# Side-chain swaps in a minibinder against an arabinofuranosidase domain protein

The target is an alpha-L-arabinofuranosidase C-terminal domain-containing protein from Herpetosiphon.

Target sequence: MANVTVQPNDARRNSNGLNATDGGTAVSSSDTYFIPNNGRVVLLVTSTPGCTVTVQTPNSVDGLAVTDLTASVGATKQHVIGPFPTTVYNQADGTIQVTFSAAATLYAVRV

Starting minibinder: SDDEEEEEAIERVIRRVGEELGVEAEESFRSLERWLRRMGFSRREIVRFFERLAEILKQTGIKTFILADAS

Modelled complex:
Amino acid sequence: MANVTVQPNDARRNSNGLNATDGGTAVSSSDTYFIPNNGRVVLLVTSTPGCTVTVQTPNSVDGLAVTDLTASVGATKQHVIGPFPTTVYNQADGTIQVTFSAAATLYAVRV
Amino acid sequence: SDDEEEEEAIERVIRRVGEELGVEAEESFRSLERWLRRMGFSRREIVRFFERLAEILKQTGIKTFILADAS
Repeated sequence: MANVTVQPNDARRNSNGLNATDGGTAVSSSDTYFIPNNGRVVLLVTSTPGCTVTVQTPNSVDGLAVTDLTASVGATKQHVIGPFPTTVYNQADGTIQVTFSAAATLYAVRV
Repeated sequence: SDDEEEEEAIERVIRRVGEELGVEAEESFRSLERWLRRMGFSRREIVRFFERLAEILKQTGIKTFILADAS
């Protein structure tokens, strides 16, 4: 059980394009992931068994609590999740907090 | 004008996505365009983002996606 920081790849600065197949991070349902977020980050997620991706929403909107984001990634499907407005999703340290209900591959991209 | 050129560039990328990756990917990019405009992204930013994202999807074999509604 660990808190893991995943740096997004900056798509605008990669002159050869991105290799998301080899550049992804294997993620575990036992760990919690933190991704630096400037409001322009998306998550590419694949999961062979399928999984639910949960992104915490620590901030209120108009004084009301916002329900955490949940996104279902179907078995054999690939999903792009995001972007994440900073006013809703950012932790105090400028990251978004993400968990996965099963094994998956995560490739975080800043666009 | 620059605005017309940027709108045409967005449409070209979306059509290319449909041709190369399929109609589900094309529909996903159209949904993503609407979301990015709502979030305040400029046309130029959307073109650049779409060109990069389409290249990522082609390289990874990702053909469809679902956008998270963050609002």

All structures and outcomes are computed rather than measured, with each effect judged by comparing predicted interfaces.

1. The first variant swaps binder Ala68 to Glu and Ala70 to Gln, both in a loop. The starting design, which is the initial reference, cannot be placed reliably on the target, so neither alanine has assignable contacts. Predicted affinity falls. The variant's placement is also uncertain, and the swaps are dropped.

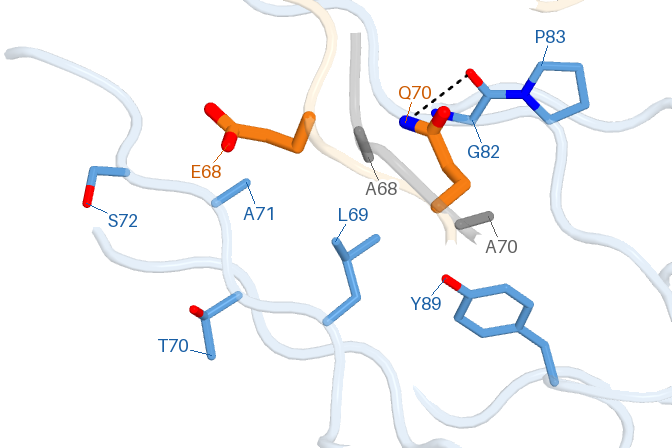
Ala68 to Glu and Ala70 to Gln, with old side chains gray, new ones orange, and target residues including Ala71, Gly82 and Tyr89 blue. These views use one predicted model apiece and draw its polar contacts as dashes; the description keeps to bonds found in a majority of the models.

2. Binder Phe41 to Trp, in a loop, is paired with Phe49 to Arg, in helix 3. Neither phenylalanine has a defined partner in the reference. Computed binding goes down, and no dependable complex emerges to explain why.

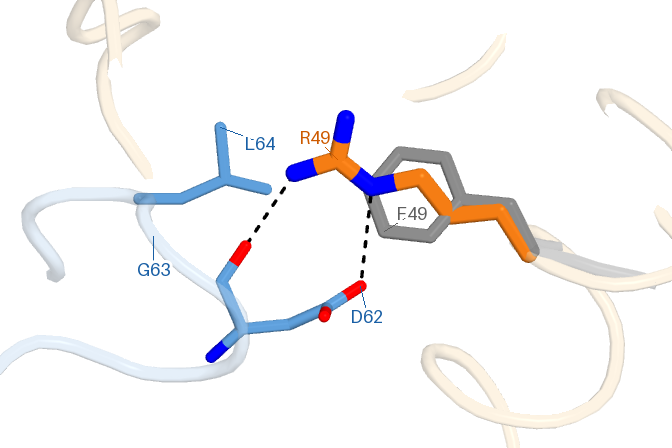
Phe49 to Arg near target Asp62, Gly63 and Leu64, with the old binder laid onto the new pose.

3. Met39 to Leu, in binder helix 2, comes with Phe49 to Val, again at sites without established contacts. Predicted affinity decreases. Both side chains stay hydrophobic, but the binding mode remains unresolved, as does the cause.

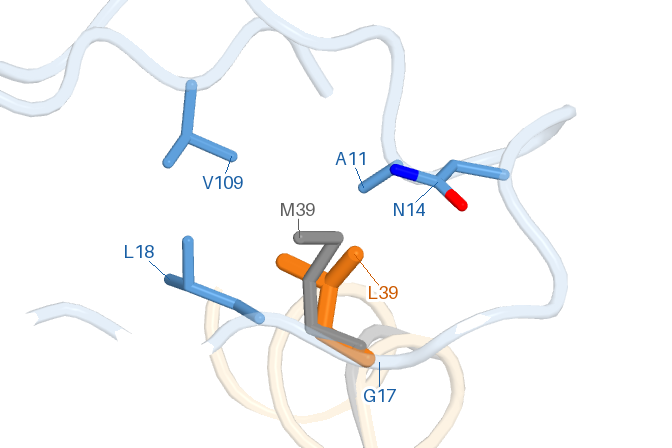
Met39 to Leu near target Ala11, Leu18 and Val109, with the old binder laid onto the new pose.

4. Binder helix 3 takes Phe49 to His and Leu57 to Tyr, replacing nonpolar residues whose partners are unknown. The result is a fall in predicted affinity. There is still no trustworthy interface to interpret, and the starting design remains the reference.

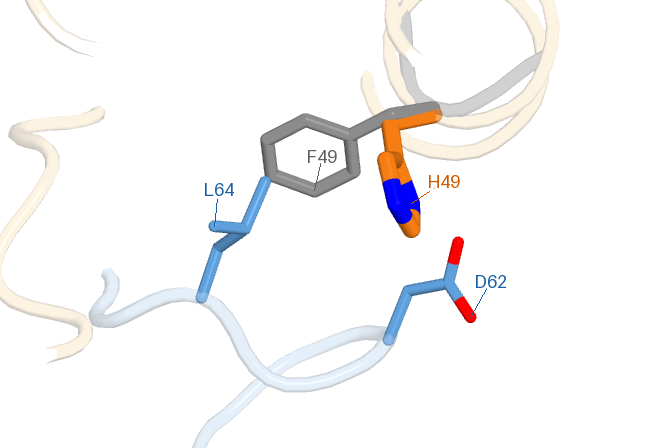
Phe49 to His near target Asp62 and Leu64, with the old binder laid onto the new pose.

5. A single swap, Trp35 to Leu, shrinks a residue in binder helix 2 that has no defined contacts. Predicted affinity rises sharply. The binder now settles on the target, with Leu35 against target Pro83. The bulky indole may have obstructed an approach that the smaller hydrophobic side chain allows. This variant becomes the reference.

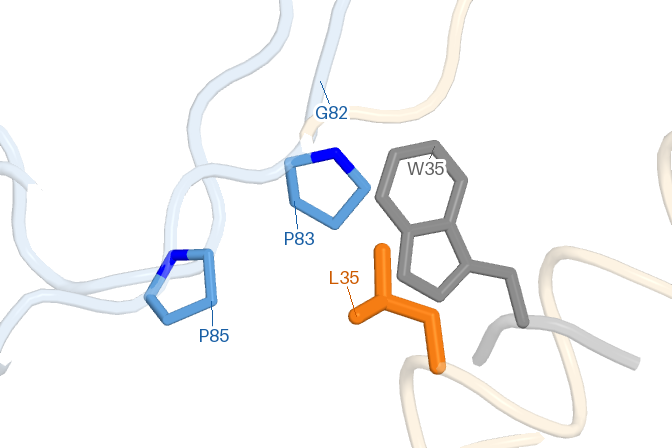
Trp35 to Leu beside target Gly82, Pro83 and Pro85.

6. Binder Leu35 to Lys puts a charge where leucine rests on target Pro83. Computed binding goes down. The lysine forms a hydrogen bond to the backbone of target Gly82, but binder Met39 and Phe49 lose their respective contacts with target Gly39 and Arg40. The polar bond probably does not repay the lost packing, and Leu35 stays.

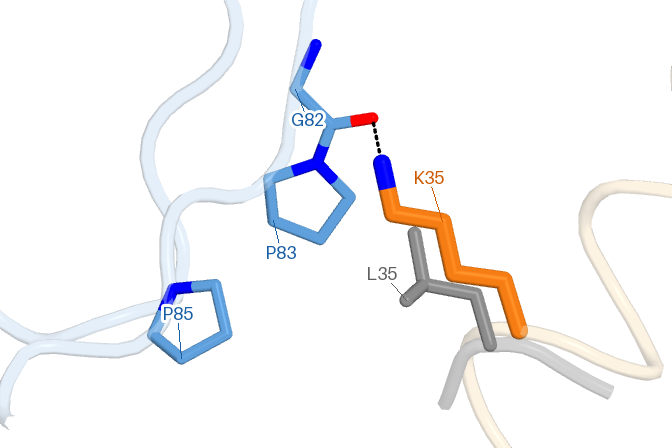
Leu35 to Lys beside target Gly82, Pro83 and Pro85.

7. Leu57 to Met, in binder helix 3, accompanies Thr64 to His, in the binder's strand. Leu57 only grazes target Val80, while Thr64 lies against target His79 and shares a backbone hydrogen bond with Val80. Predicted affinity increases. Met57 meets Val80 more fully, His64 keeps the threonine's interactions, and binder Phe65 gains contact with target Gly82. Closer packing around the paired strands is the likely benefit, though neither swap can be credited alone. Both enter the reference.

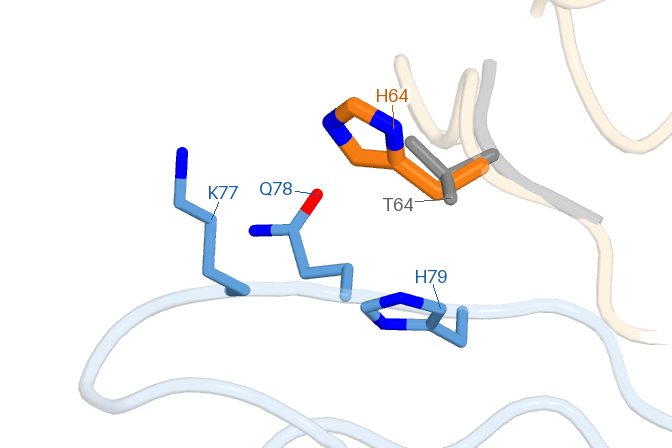
Thr64 to His alongside target Lys77, Gln78 and His79.

8. Two binder aromatics turn polar with Phe41 to Gln and Phe65 to Ser. Phe41 leans on target Arg40, and Phe65, in the strand, covers target Val80 and Gly82. Predicted affinity falls steeply, and the binder no longer has a reliable placement. Removing nonpolar surface at two separate sites may be responsible, but their shares cannot be separated. Neither swap is kept.

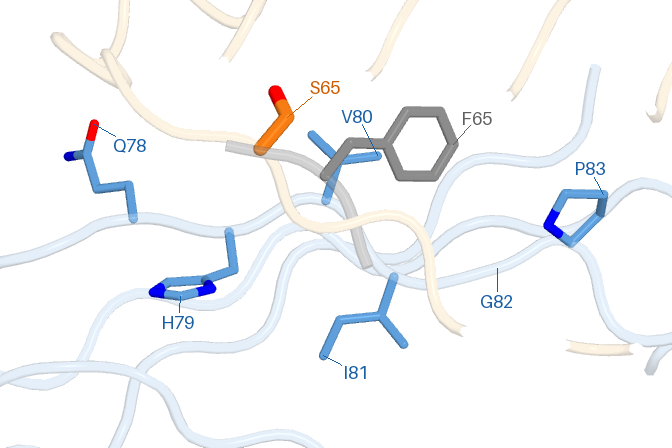
Phe65 to Ser alongside the target stretch from Gln78 to Pro83.

9. Binder Ala68 to Met enlarges a loop residue that nestles among target Gly82, Phe84 and Tyr89, with its backbone hydrogen-bonded to Tyr89. Computed binding goes down by a wide margin. Methionine loses these interactions and touches target Ile81 instead, suggesting that the niche has room for little more than a methyl group. Ala68 is retained.

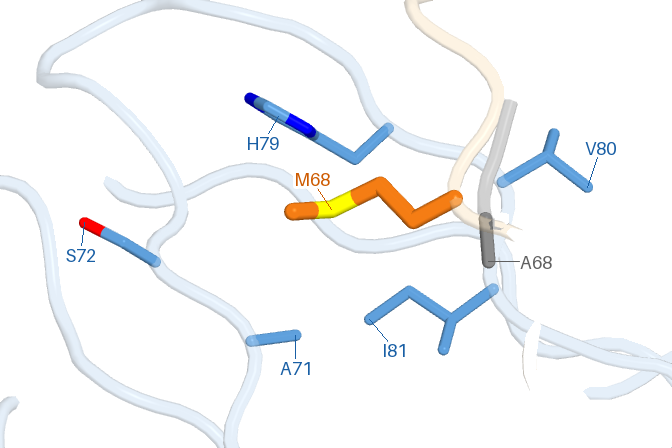
Ala68 to Met near target Ala71, His79 and Ile81, with the old binder laid onto the new pose.

10. This variant combines Ile62 to Tyr, Phe65 to Val and Ala70 to Pro. Ile62, in the loop before the binder's strand, contacts target Leu44, Gln78, His79 and Val80. Phe65 covers target Val80 and Gly82, and Ala70 meets target Val88. Predicted affinity rises.

Tyr62 keeps the isoleucine's partners and adds target Val45, Val65 only skims Val80, and Pro70 stays on Val88. Binder Ile56 and Thr60 gain contacts with target Ala11 and Leu44, respectively, while binder Leu32 and Leu35 leave target Pro83 and binder Ala68 leaves target Gly82. The broader ring at 62 and a loop stiffened by proline may outweigh these losses, although no single effect is isolated. All three swaps pass into the reference.

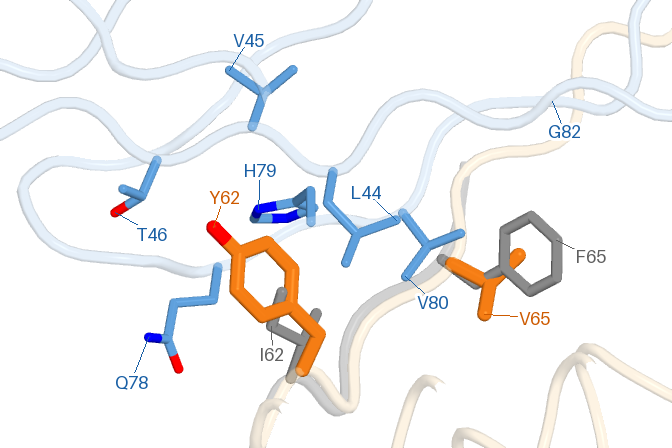
Ile62 to Tyr and Phe65 to Val, with target Leu44, Val45, His79 and Val80 among the neighbours.

11. Binder Phe49 to Leu is joined by Gly61 to Ala. Phe49 spans target Arg40, Pro83 and Val111, whereas the loop residue Gly61 just brushes target Gln78. A large decrease in predicted affinity follows, and the binding mode becomes uncertain. Leucine may be too small to replace the ring, or alanine may resist a loop shape that glycine permits. The reference stands.

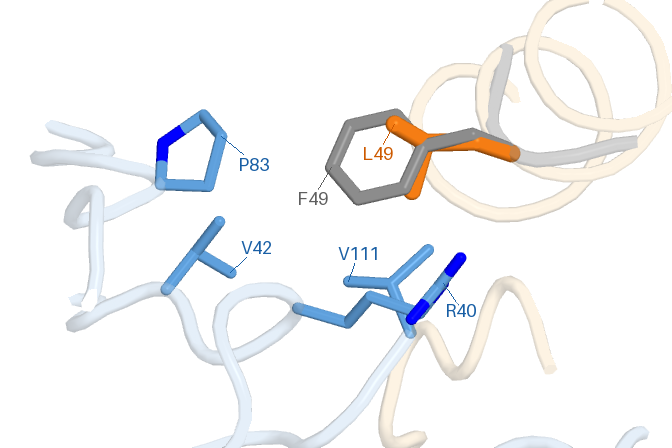
Phe49 to Leu near target Arg40, Pro83 and Val111, with the variant laid onto the earlier pose.

12. Phe49 to Leu now comes with Arg52 to Lys, also in binder helix 3. Phe49 has the same partners as before, and Arg52 lies against target Val111 and Arg12, close to the latter's positive charge. Computed binding goes down sharply. Leu49 retains only Val111, and Lys52 scarcely reaches target Ala11. Binder Arg48 now sits near the like-charged Arg12, and binder Met39 loses target Gly39. Thinner packing with continued repulsion is a plausible cause. Both Leu49 variants point to a need for the ring, without proving it, and these swaps are discarded.

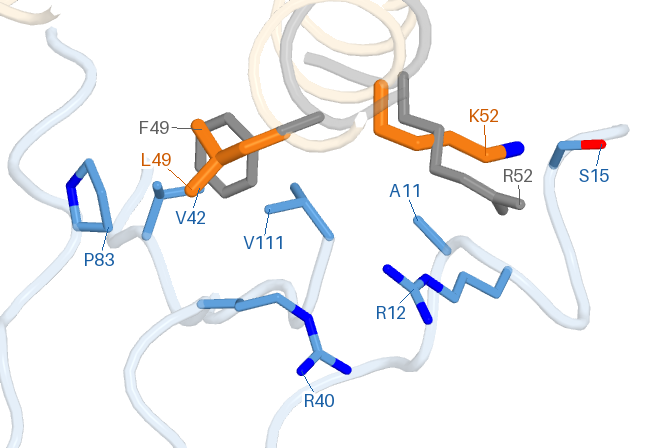
Arg52 to Lys and Phe49 to Leu near target Ala11, Arg12, Arg40 and Val111.

13. Binder Arg52 to Asp reverses the charge of the residue lying against target Arg12 and Val111. Predicted affinity is essentially unchanged. Asp52 forms a salt bridge with Arg12 but gives up the arginine's packing, and binder Ile56 loses target Ala11. Better electrostatics and reduced contact appear to cancel, and the reference keeps Arg52.

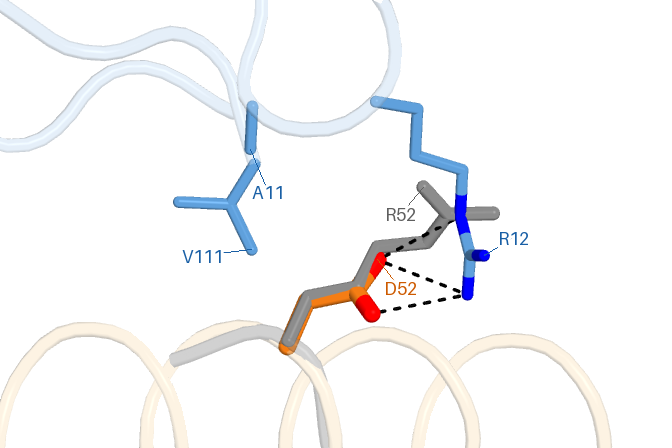
Arg52 to Asp with target Ala11, Arg12 and Val111.

14. Lys63 to Leu alters a binder loop residue that makes only glancing contact with target Gln78. Predicted affinity decreases greatly, and the binder can no longer be placed with confidence. So faint a contact does not explain the result, though the loop may need a polar residue facing solvent. Lys63 stays.

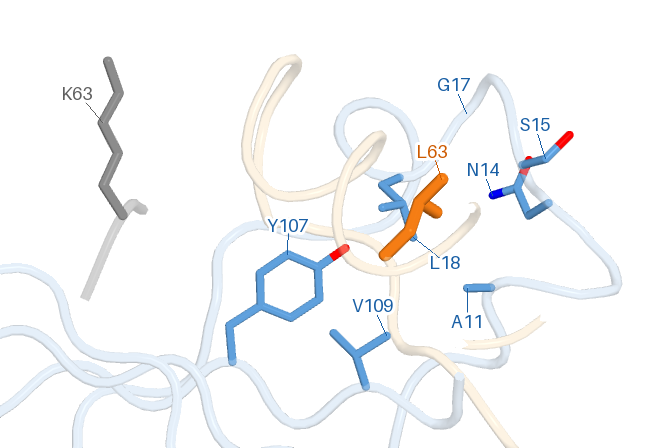
Lys63 to Leu with target Ala11, Leu18, Tyr107 and Val109, the variant being laid onto the earlier pose.

15. Binder helix 3 receives Phe49 to Tyr and Ile56 to Phe. Phe49 contacts target Arg40, Pro83 and Val111, and Ile56 contacts target Ala11 and Leu18. Computed binding goes down. Both positions keep their partners, while Tyr49 adds a hydrogen bond to the Arg40 backbone and Phe56 reaches target Val109. Binder Leu32, Leu53 and His64 gain target Pro83, Val111 and Gln78, respectively, but binder Thr60 loses target Leu44. These mostly added contacts do not account for the decline, and the swaps are set aside.

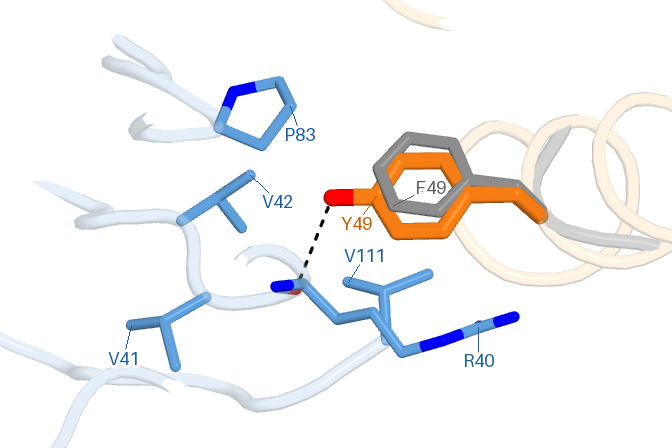
Phe49 to Tyr with target Arg40, Val42, Pro83 and Val111.

16. Leu36 to Pro changes a residue in binder helix 2 that lightly touches target Pro83. There is a large fall in predicted affinity. Pro36 makes no consistent target contact. Proline lacks the amide hydrogen needed for helical hydrogen bonding, so the damage probably lies in the binder's own fold. Leu36 is kept.

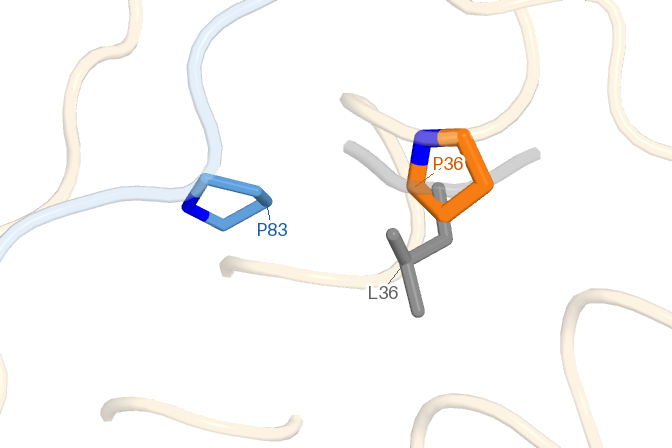
Leu36 to Pro near target Pro83.

The best design overall is variant 10, with a confidently modelled interface and a predicted affinity far above that of the start. It carries Trp35 to Leu, Leu57 to Met, Ile62 to Tyr, Thr64 to His, Phe65 to Val and Ala70 to Pro.

Final sequence: SDDEEEEEAIERVIRRVGEELGVEAEESFRSLERLLRRMGFSRREIVRFFERLAEIMKQTGYKHVILADPS

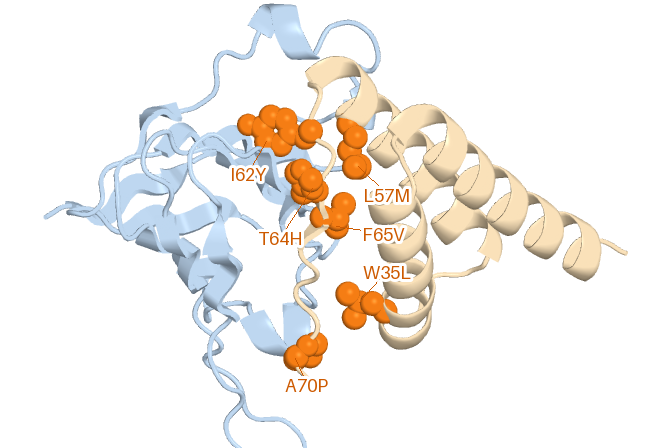
The whole final complex, with the target pale blue, the binder pale orange and side chains that differ from the start as orange spheres.

For this target, the predictions favor a binder strand that pairs with the backbone of target Val80 and Gly82, here through binder His64 and Ile66. Before that strand, a large side chain such as Tyr62 covers the patch around target Leu44 and Val80. After it, a small Ala68 fits beside target Phe84 and Tyr89, and Pro70 meets target Val88.

The binder's helices supply a second, largely hydrophobic surface. Phe49 bridges target Arg40, Pro83 and Val111, Ile56 meets target Ala11 and Leu18, and Met39 rests on target Gly39 and Pro85. Target Arg40 also receives packing from binder Phe41 and a salt bridge from binder Glu45. Binder position 35 favors leucine over tryptophan or lysine, while position 52 accepts either arginine's packing or aspartate's salt bridge.

The predictions argue against bulk at binder position 68, proline at 36 and leucine at 63. They also favor keeping Phe49, although its replacements all come with a second swap. An added hydrogen bond or salt bridge does not by itself ensure higher predicted affinity, especially when existing packing is lost.